# Shaping a nanobody against the ferric uptake regulation protein

The target was the ferric uptake regulation protein from Rhodospirillales.

Target sequence: MPVAKEYSMGFSPRTETLLSRASALCEGRGARLTELRRQVLGLILDREAPTGAYDLLDQLRSTRHGAAPPTVYRALEFLQEQGLVHKLERLSAFVGCLADEDHDHAAQFFICRTCGRVTELEDAELAHALEDAAKRLGFRLGKATIEAEGQCAACAGTQGGVA

Starting nanobody, numbered sequentially along the chain: QVQLVESGGGMVQPGGSLRLSCAASGFTSTDSYDSWVRRAPGKGPEWVSDINYAGSSIWYADSVKGRFTISRDNAKNTLYLQMNSLKPEDTALYYCARFEFEGDDEIQHWGQGTQVTVSS

The predicted pose of the binder on its target:
């Protein structure tokens, strides 16, 4: 029996699976992953590298007439509030964050300067060290992100050295 | 019933400064973004800068970064654009716009524009 509606395969199967999860997560919180929000998240998830707001706007305009910068920023605000994307401040760009939804951990991102790939790590020891440092300062820690730049193993093996 | 009115345009020499204002009236929603958009002679619209209602999210086009500053005074329902180090290519009709949001629906309100002319 054919599926009553077959979604347009605008994104990879992996991304479509993640978008369905994101939609369910939003619904469980009383929020909606509207078609616009879904498209923005899909564009971010389908890329292997961080995506800037300018790139998102350009891509949205090819499929959604009337897209303007507020259109993109409004969607990104929602996605950040839901914890579905992180802004990498050094790059002024966004990455998806749908792997696990257990707890709010300090996400750790390792950015290769050579190829641009980003590896997300959720290392509890790094998160605890940040919390401990904050306690020593009397600083009440909110959401935190750790960003590090360097060279990934693949690029280090190919280049034969440090960047 | 809603209205956006720009003011503060004029003629200025290169390197000069101007401050544009946009007075908003009749709006009751705070779920919005405000924009300055310009249209140079013979060209399409160019988004210059955006700011959300809270003032916590601001964007600038690369062509104006470091020279222009967007701000708002919510008590006066007024949007501002401080334009410094003006260049001839900044010559344009400057519009303010308000984008209100409801899910995927956006409602756009536009002012009539104020002319900025930069020439020696």
């Amino acid at each position: 029996m054919p599926v009553a509606k077959e979604y347009s395969m605008g994104f990879s199967p992996r991304t479509e699976t993640l978008l369905s999860r994101a939609s369910a997560l939003c619904e469980g919180r009383g929020a909606r992953l509207t078609e616009l929000r879904r498209q923005v998240l899909g564009l971010i998830l389908d890329r292997e590298a961080p995506t800037g707001a300018y790139d998102l706007l350009d891509q949205l305009r090819s499929t959604r007439h009337g897209a303007a910068p507020p259109t993109v920023y409004r969607a990104l605000e929602f996605l950040q509030e839901q914890g579905l994307v992180h802004k990498l401040e050094r790059l002024s760009a966004f990455v998806g964050c749908l792997a696990d939804e257990d707890h709010d951990h300090a996400a750790q991102f390792f950015i290769c300067r050579t190829c641009g790939r980003v590896t997300e790590l959720e290392d509890a020891e790094l998160a605890h060290a940040l919390e401990d440092a904050a306690k020593r300062l009397g600083f009440r820690l909110g959401k935190a992100t750790i960003e590090a730049e360097g060279q990934c193993a693949a690029c280090a093996g190919t280049q034969g050295g440090v960047a | 019933q809603v209205q956006l009115v720009e003011s503060g345009g004029g003629m200025v020499q290169p390197g000069g400064s101007l401050r544009l204002s946009c007075a908003a009236s009749g709006f009751t929603s705070t779920d919005s973004y405000d924009s300055w958009v310009r249209r140079a002679p013979g060209k399409g619209p160019e988004w210059v800068s955006d700011i959300n209602y809270a003032g916590s999210s601001i964007w600038y086009a690369d062509s104006v970064k470091g020279r222009f500053t967007i701000s708002r005074d919510n008590a006066k329902n007024t949007l501002y654009l401080q334009m410094n180090s003006l260049k001839p290519e900044d010559t344009a009709l400057y519009y303010c716009a308000r984008f209100e949001f409801e899910g995927d629906d956006e409602i756009q309100h536009w002012g009539q524009g104020t002319q900025v002319t930069v020439s020696s």

All structures and binding outcomes here were predicted by computation, and none was measured.

## The CDR1 and CDR2 face

Design 1 made the swaps Y33K, D50Y and W59M in the starting binder and was expected to reduce affinity sharply. Binder Y33 had rested against target P70, Y73 and E77, hydrogen bonding to E77, while W59 lay against target Y54 and Y73. Binder D50 had only grazed the target. The variant had no reliable modelled pose, so its new contacts were unknown. Losing the rings around target Y73 was a plausible cause, though no single swap could be blamed.

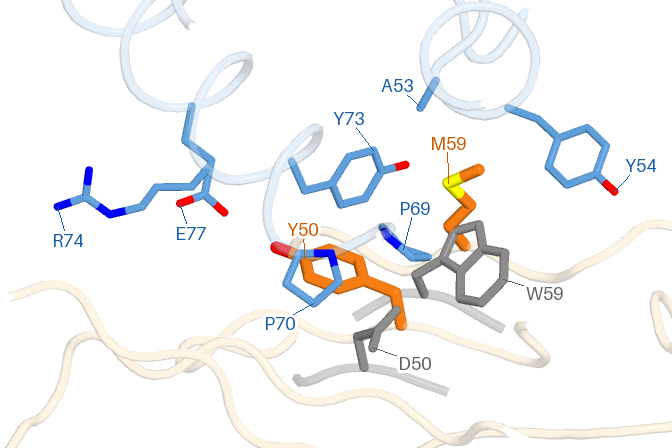
Binder swaps W59M and D50Y near target Y54, P69, P70 and Y73, with old side chains in gray, new ones in orange and target residues in blue. Throughout, dashed lines are the polar contacts of just the one model drawn; the text counts only contacts that most of the models share.

Design 2 introduced Y33W, S57D and I107T into the starting binder and was expected to enhance affinity. W33 kept the tyrosine's contacts with target P70, Y73 and E77, including the hydrogen bond, and its broader ring may have covered them better. Binder position 57, previously without a lasting contact, gained a salt bridge to target K87, although it also placed negative charge near target E77. Neither isoleucine nor threonine at binder position 107 engaged the target steadily. Elsewhere, binder D31 came near the like-charged target E77, and binder F101 lost contact with target P70. All three swaps were carried forward as the running best, with their separate effects unresolved.

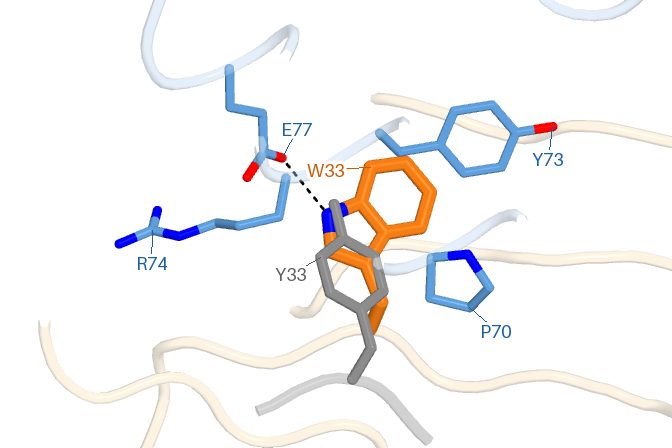
Binder swap Y33W beside target P70, Y73, R74 and E77.

Design 3 combined W33K, W59K and D104W, which together were expected to reduce affinity greatly relative to design 2. The binder's tryptophans had both lain against target Y73, with W59 also hydrogen bonding to it, and D104 had formed salt bridges with target R32 and R37. No dependable complex emerged. Flexible, charged lysines were probably poor substitutes for flat rings, and a tryptophan at position 104 could not supply the lost negative charge.

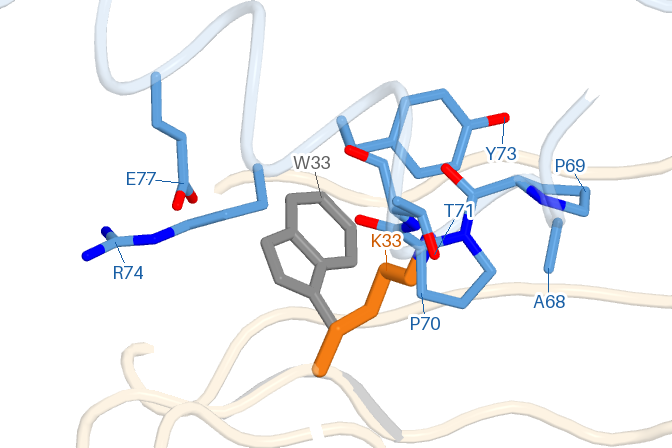
Binder swap W33K, overlaid on the earlier pose, near target P70, Y73, R74 and E77.

Design 4 paired S35Y with W59M and was expected to bring affinity far below that of the running best. Binder S35 had just brushed target P70, so a tyrosine there may have been too bulky. Methionine at position 59 remained hydrophobic but lacked both the ring that met target Y54 and Y73 and the indole NH that can donate a hydrogen bond. Without a trustworthy pose, either explanation remained possible.

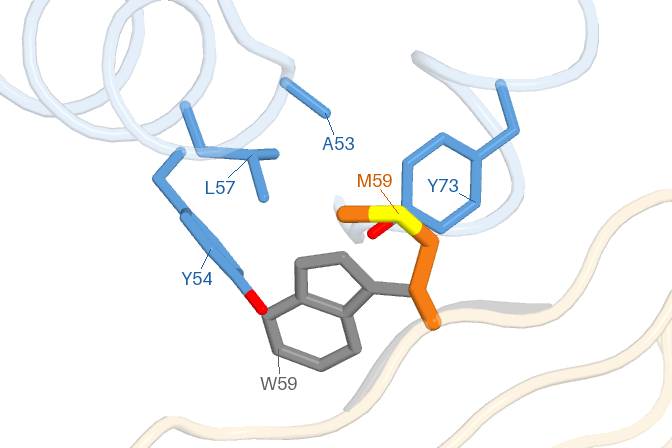
Binder swap W59M, placed on the earlier pose, with target A53, Y54, L57 and Y73.

## CDR3 and the neighboring loops

With D31W, D57E and E106L, design 5 was expected to reduce affinity severely. Binder D31 had formed a salt bridge with target R74, D57 had paired with target K87, and E106 had hydrogen bonded to target T71. The variant could not be placed reliably. D57E preserved its charge, whereas the other swaps put hydrophobic side chains where acids had served polar partners, which may have been the greater cost.

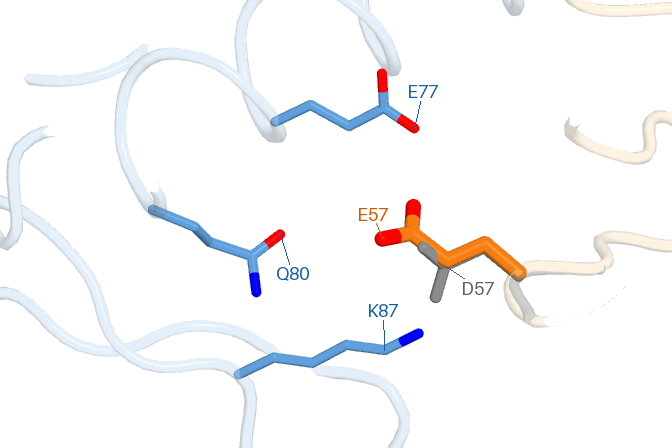
Binder swap D57E, overlaid on the earlier pose, near target E77, Q80 and K87.

Design 6 carried W59Y and F101I, and the expected result was a large reduction in affinity. Binder W59 had spanned target Y54 and Y73, and F101 had lain against target R74. The new contacts could not be established. Tyrosine is aromatic but differs from tryptophan in size and hydrogen bond geometry, while isoleucine offers no flat face to an arginine. Either mismatch could have mattered.

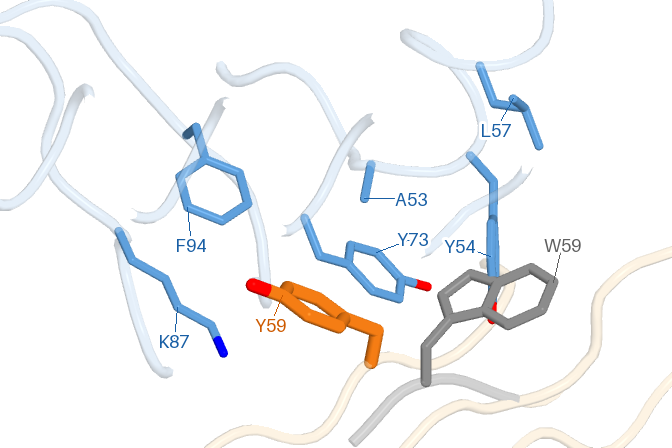
Binder swap W59Y among target Y54, L57, Y73, K87 and F94.

In design 7, N52Y and D104Q were expected to reduce affinity substantially. Binder N52 had made only glancing contact with target E77, while D104 had paired with target R32 and R37. Glutamine can hydrogen bond but cannot form those salt bridges, and tyrosine needs much more room than asparagine. Lost charge or crowding was therefore plausible, but the modelled arrangement was too uncertain to show either.

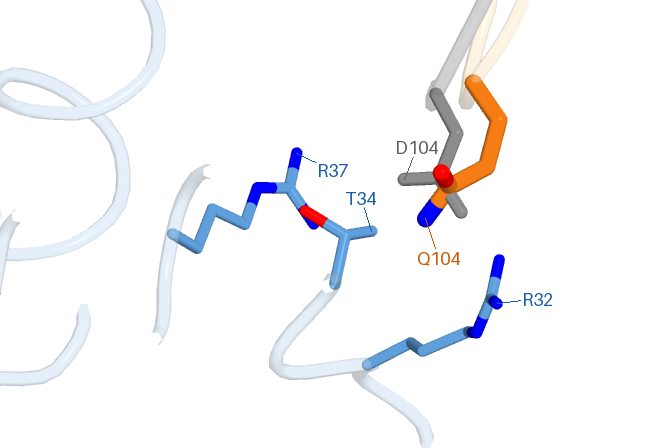
Binder swap D104Q, set on the earlier pose, beside target R32, T34 and R37.

Design 8 made the swaps F99L and G103W and was expected to reduce affinity steeply. Binder F99 had covered target A68 and P70, and G103 had sat at the fringe of target R37 and R74. No convincing pose was found. Leucine may have covered the small nonpolar patch less well, and replacing glycine with tryptophan may have restricted the loop or crowded the arginines.

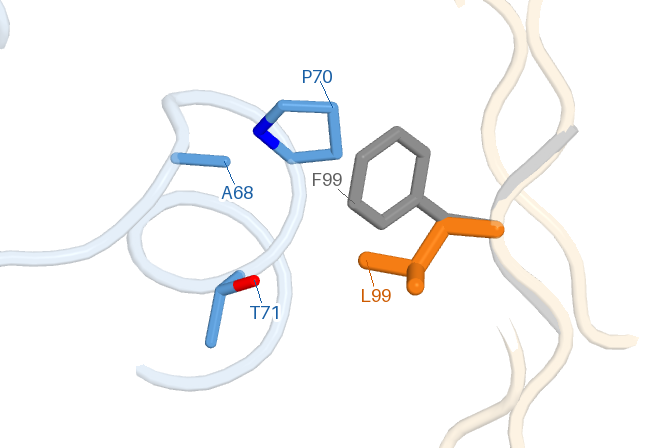
Binder swap F99L, overlaid on the earlier pose, near target A68, P70 and T71.

Design 9 contained only F101H, which was expected to reduce affinity. Like the phenylalanine, binder H101 lay against target R74, and it even added a hydrogen bond to that residue. The contacts alone therefore did not explain the loss. Perhaps the less polar phenyl ring suited the arginine better, or the new bond did not repay the cost of removing water from histidine.

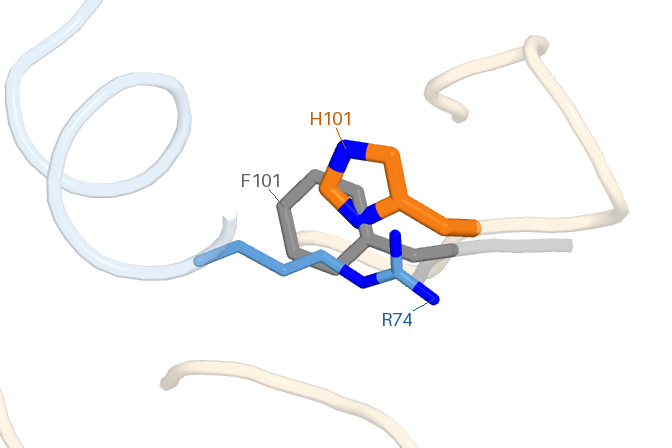
Binder swap F101H beside target R74, with the old binder laid onto the new pose.

## The surface around target P70 and Y73

Design 10 joined W33Y with W59L and was expected to reduce affinity greatly against the running best, still design 2. Binder W33 had covered target P70, Y73 and E77, and W59 had met target Y54 and Y73, but their replacements could not be located with confidence. Because the starting binder had adopted a defined pose with Y33, suspicion fell more on the loss of the ring at position 59, although this pair did not isolate it.

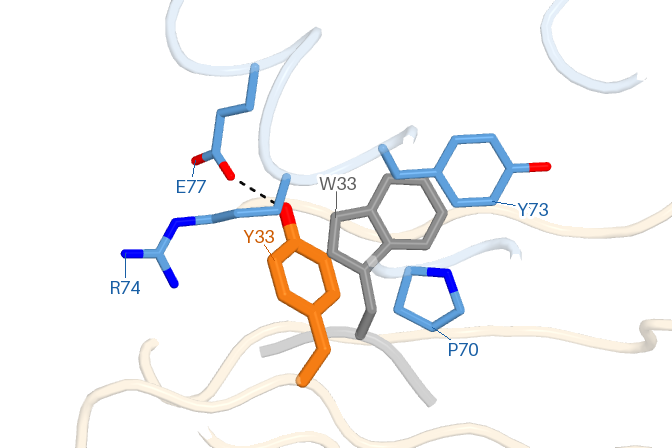
Binder swap W33Y with target P70, Y73, R74 and E77.

The swaps in design 11, T30I, W33Y and G103D, were expected to reduce affinity. Binder position 30 had no steady partner before or after. Y33 still lay against target P70 and Y73 and hydrogen bonded to target E77, but lost the tryptophan's close packing with that glutamate. Binder D103 gained a hydrogen bond to target R74 through its backbone. The result was consistent with a preference for the larger ring at position 33, though the other swaps may have contributed.

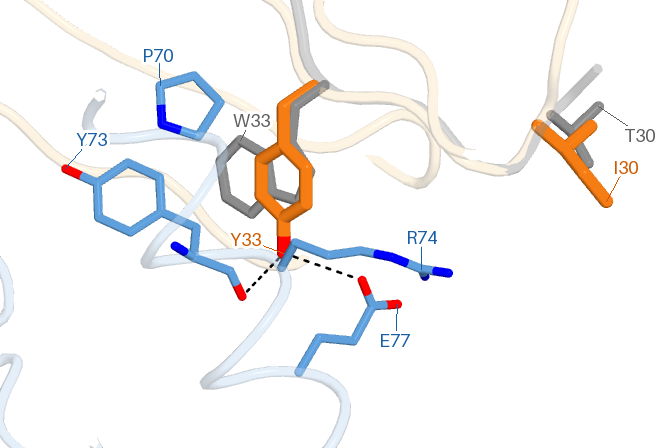
Binder swaps W33Y and T30I, shown with target P70, Y73, R74 and E77.

Design 12 made the single swap F99N and was expected to reduce affinity. The binder's phenylalanine had rested on target A68 and P70, whose nonpolar side chains offer no hydrogen bond partners to an amide. The asparagine variant gave no reliable pose, but the loss could be assigned to this position and suggested a need for hydrophobic cover there.

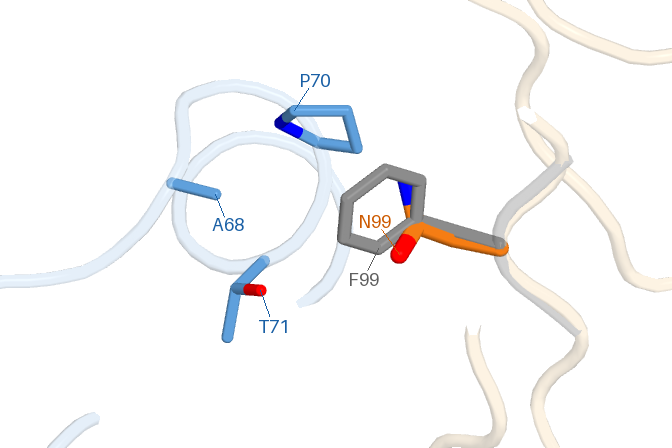
Binder swap F99N, placed on the earlier pose, near target A68, P70 and T71.

Design 13 made the single swap D50F and was expected to enhance affinity. Binder D50 had lain against target Y73, whereas F50 extended across target P69, P70 and Y73. Proline and tyrosine rings pack well with phenylalanine, and the swap probably also avoided the cost of partly burying a charge.

The pose shifted as well. Binder W33 gained contact with target R74, the backbone of binder G103 hydrogen bonded to that arginine, and binder D104 gained a hydrogen bond to target T34. Binder D31 moved clear of target E77, while W33 lost its hydrogen bond to that glutamate and D57 lost its salt bridge to target K87. The predicted benefit thus belonged to one swap but may have arisen across the interface. Design 13 became the running best.

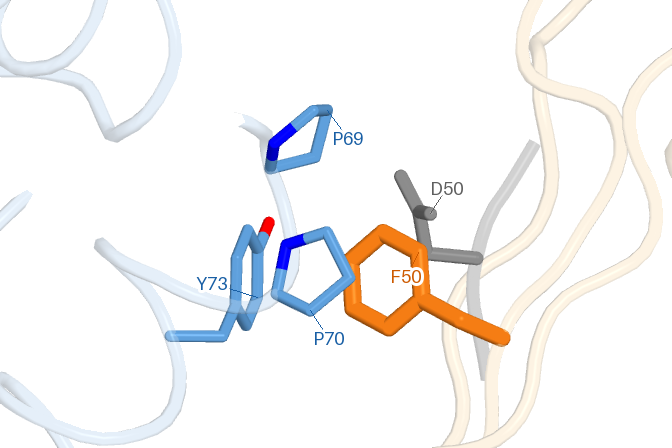
Binder swap D50F against target P69, P70 and Y73.

## The central patch and its rim

Design 14 brought together F50Y, F99M and D104K, with an expected large reduction in affinity. Binder F50 and F99 had shared the patch around target P70. In the shifted pose, binder D104 had nestled against target T34 and L36, hydrogen bonding to T34 and the backbone of target E35 and L36, while its own backbone bonded to target R64. An aspartate suits such a site at the start of a helix, where backbone NH groups are exposed, and lysine probably could not replace it. With no dependable pose, the added hydroxyl at position 50 and the lost ring at position 99 also remained possible causes.

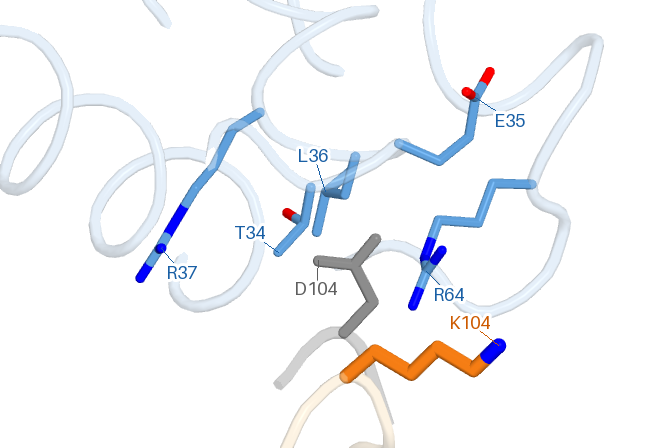
Binder swap D104K, overlaid on the earlier pose, near target T34, E35, L36 and R64.

Design 15, carrying E106D alone, was expected to leave affinity essentially unchanged. Binder E106 had hydrogen bonded to target T71, whereas the shorter aspartate only skimmed target G66 and T71. That bond apparently contributed little, at least while the negative charge was retained. The swap was not kept.

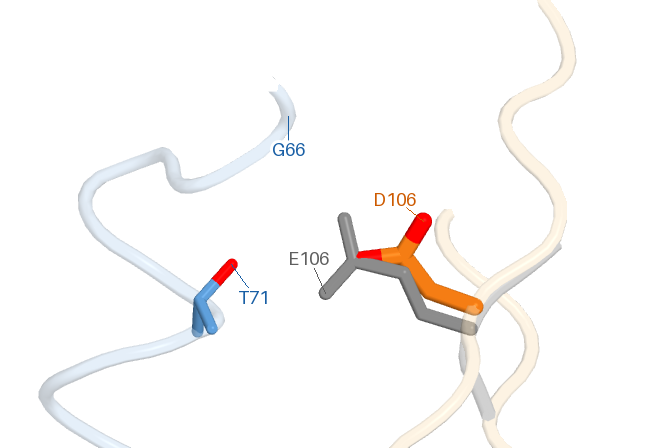
Binder swap E106D near target G66 and T71.

Design 16 added S56T and D57F to design 13 and was expected to enhance affinity. Binder position 56 made only marginal contact with target E77 as either serine or threonine. D57, by then without its salt bridge, had sat near the same acidic residue, whereas F57 lay against target Y73. Relief of charge repulsion and added aromatic packing offered the likeliest explanation, although S56T was not tested separately. Both swaps entered the running best.

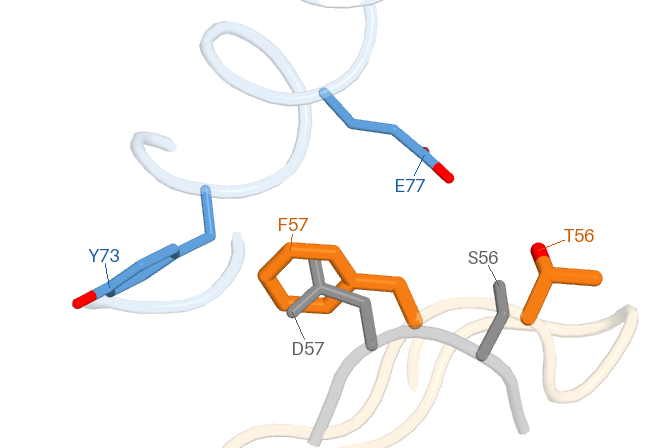
Binder swaps D57F and S56T beside target Y73 and E77.

## The interface as a whole

Design 16 was the best overall, differing from the start by Y33W, D50F, S56T, S57F and I107T. Together these swaps were expected to enhance affinity greatly, although the modelled interface carried only moderate confidence.

Final nanobody sequence: QVQLVESGGGMVQPGGSLRLSCAASGFTSTDSWDSWVRRAPGKGPEWVSFINYAGTFIWYADSVKGRFTISRDNAKNTLYLQMNSLKPEDTALYYCARFEFEGDDETQHWGQGTQVTVSS

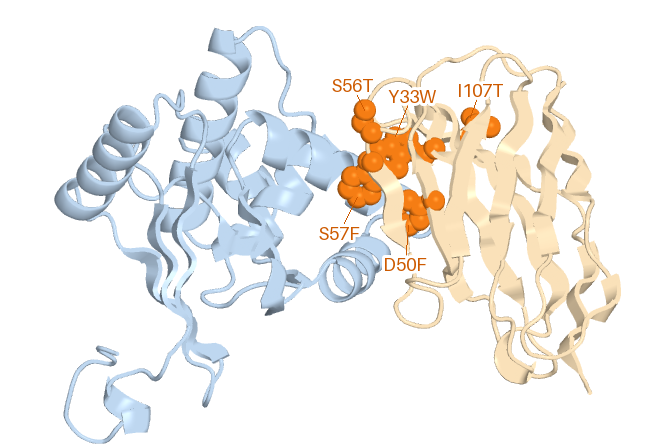
The whole final complex, with the target in pale blue, the binder in pale orange and side chains that differ from the start as orange spheres.

The predictions favored an aromatic binder surface over the target stretch from A68 to R74. Binder W47, F50 and F99 gathered around target P70, F57 and W59 met target Y73, W33 bridged both, and F101 lay against target R74. Single swaps supported phenylalanine over aspartate at position 50, asparagine at 99 and histidine at 101. Support for W33, F57 and W59 came from combined swaps, and W47 was never varied.

Around that center, the favored designs kept polar partners: binder D31 for target R74, N52 for target E77, and D104 for target T34 and the adjoining backbone. They also retained glycine at binder position 103, while either acid served at 106. The predictions argued against trading the central rings for charged, polar or aliphatic side chains and, less directly, against removing D31 or D104, adding bulk at positions 35, 52 or 103, or leaving an unpaired acid beside target E77.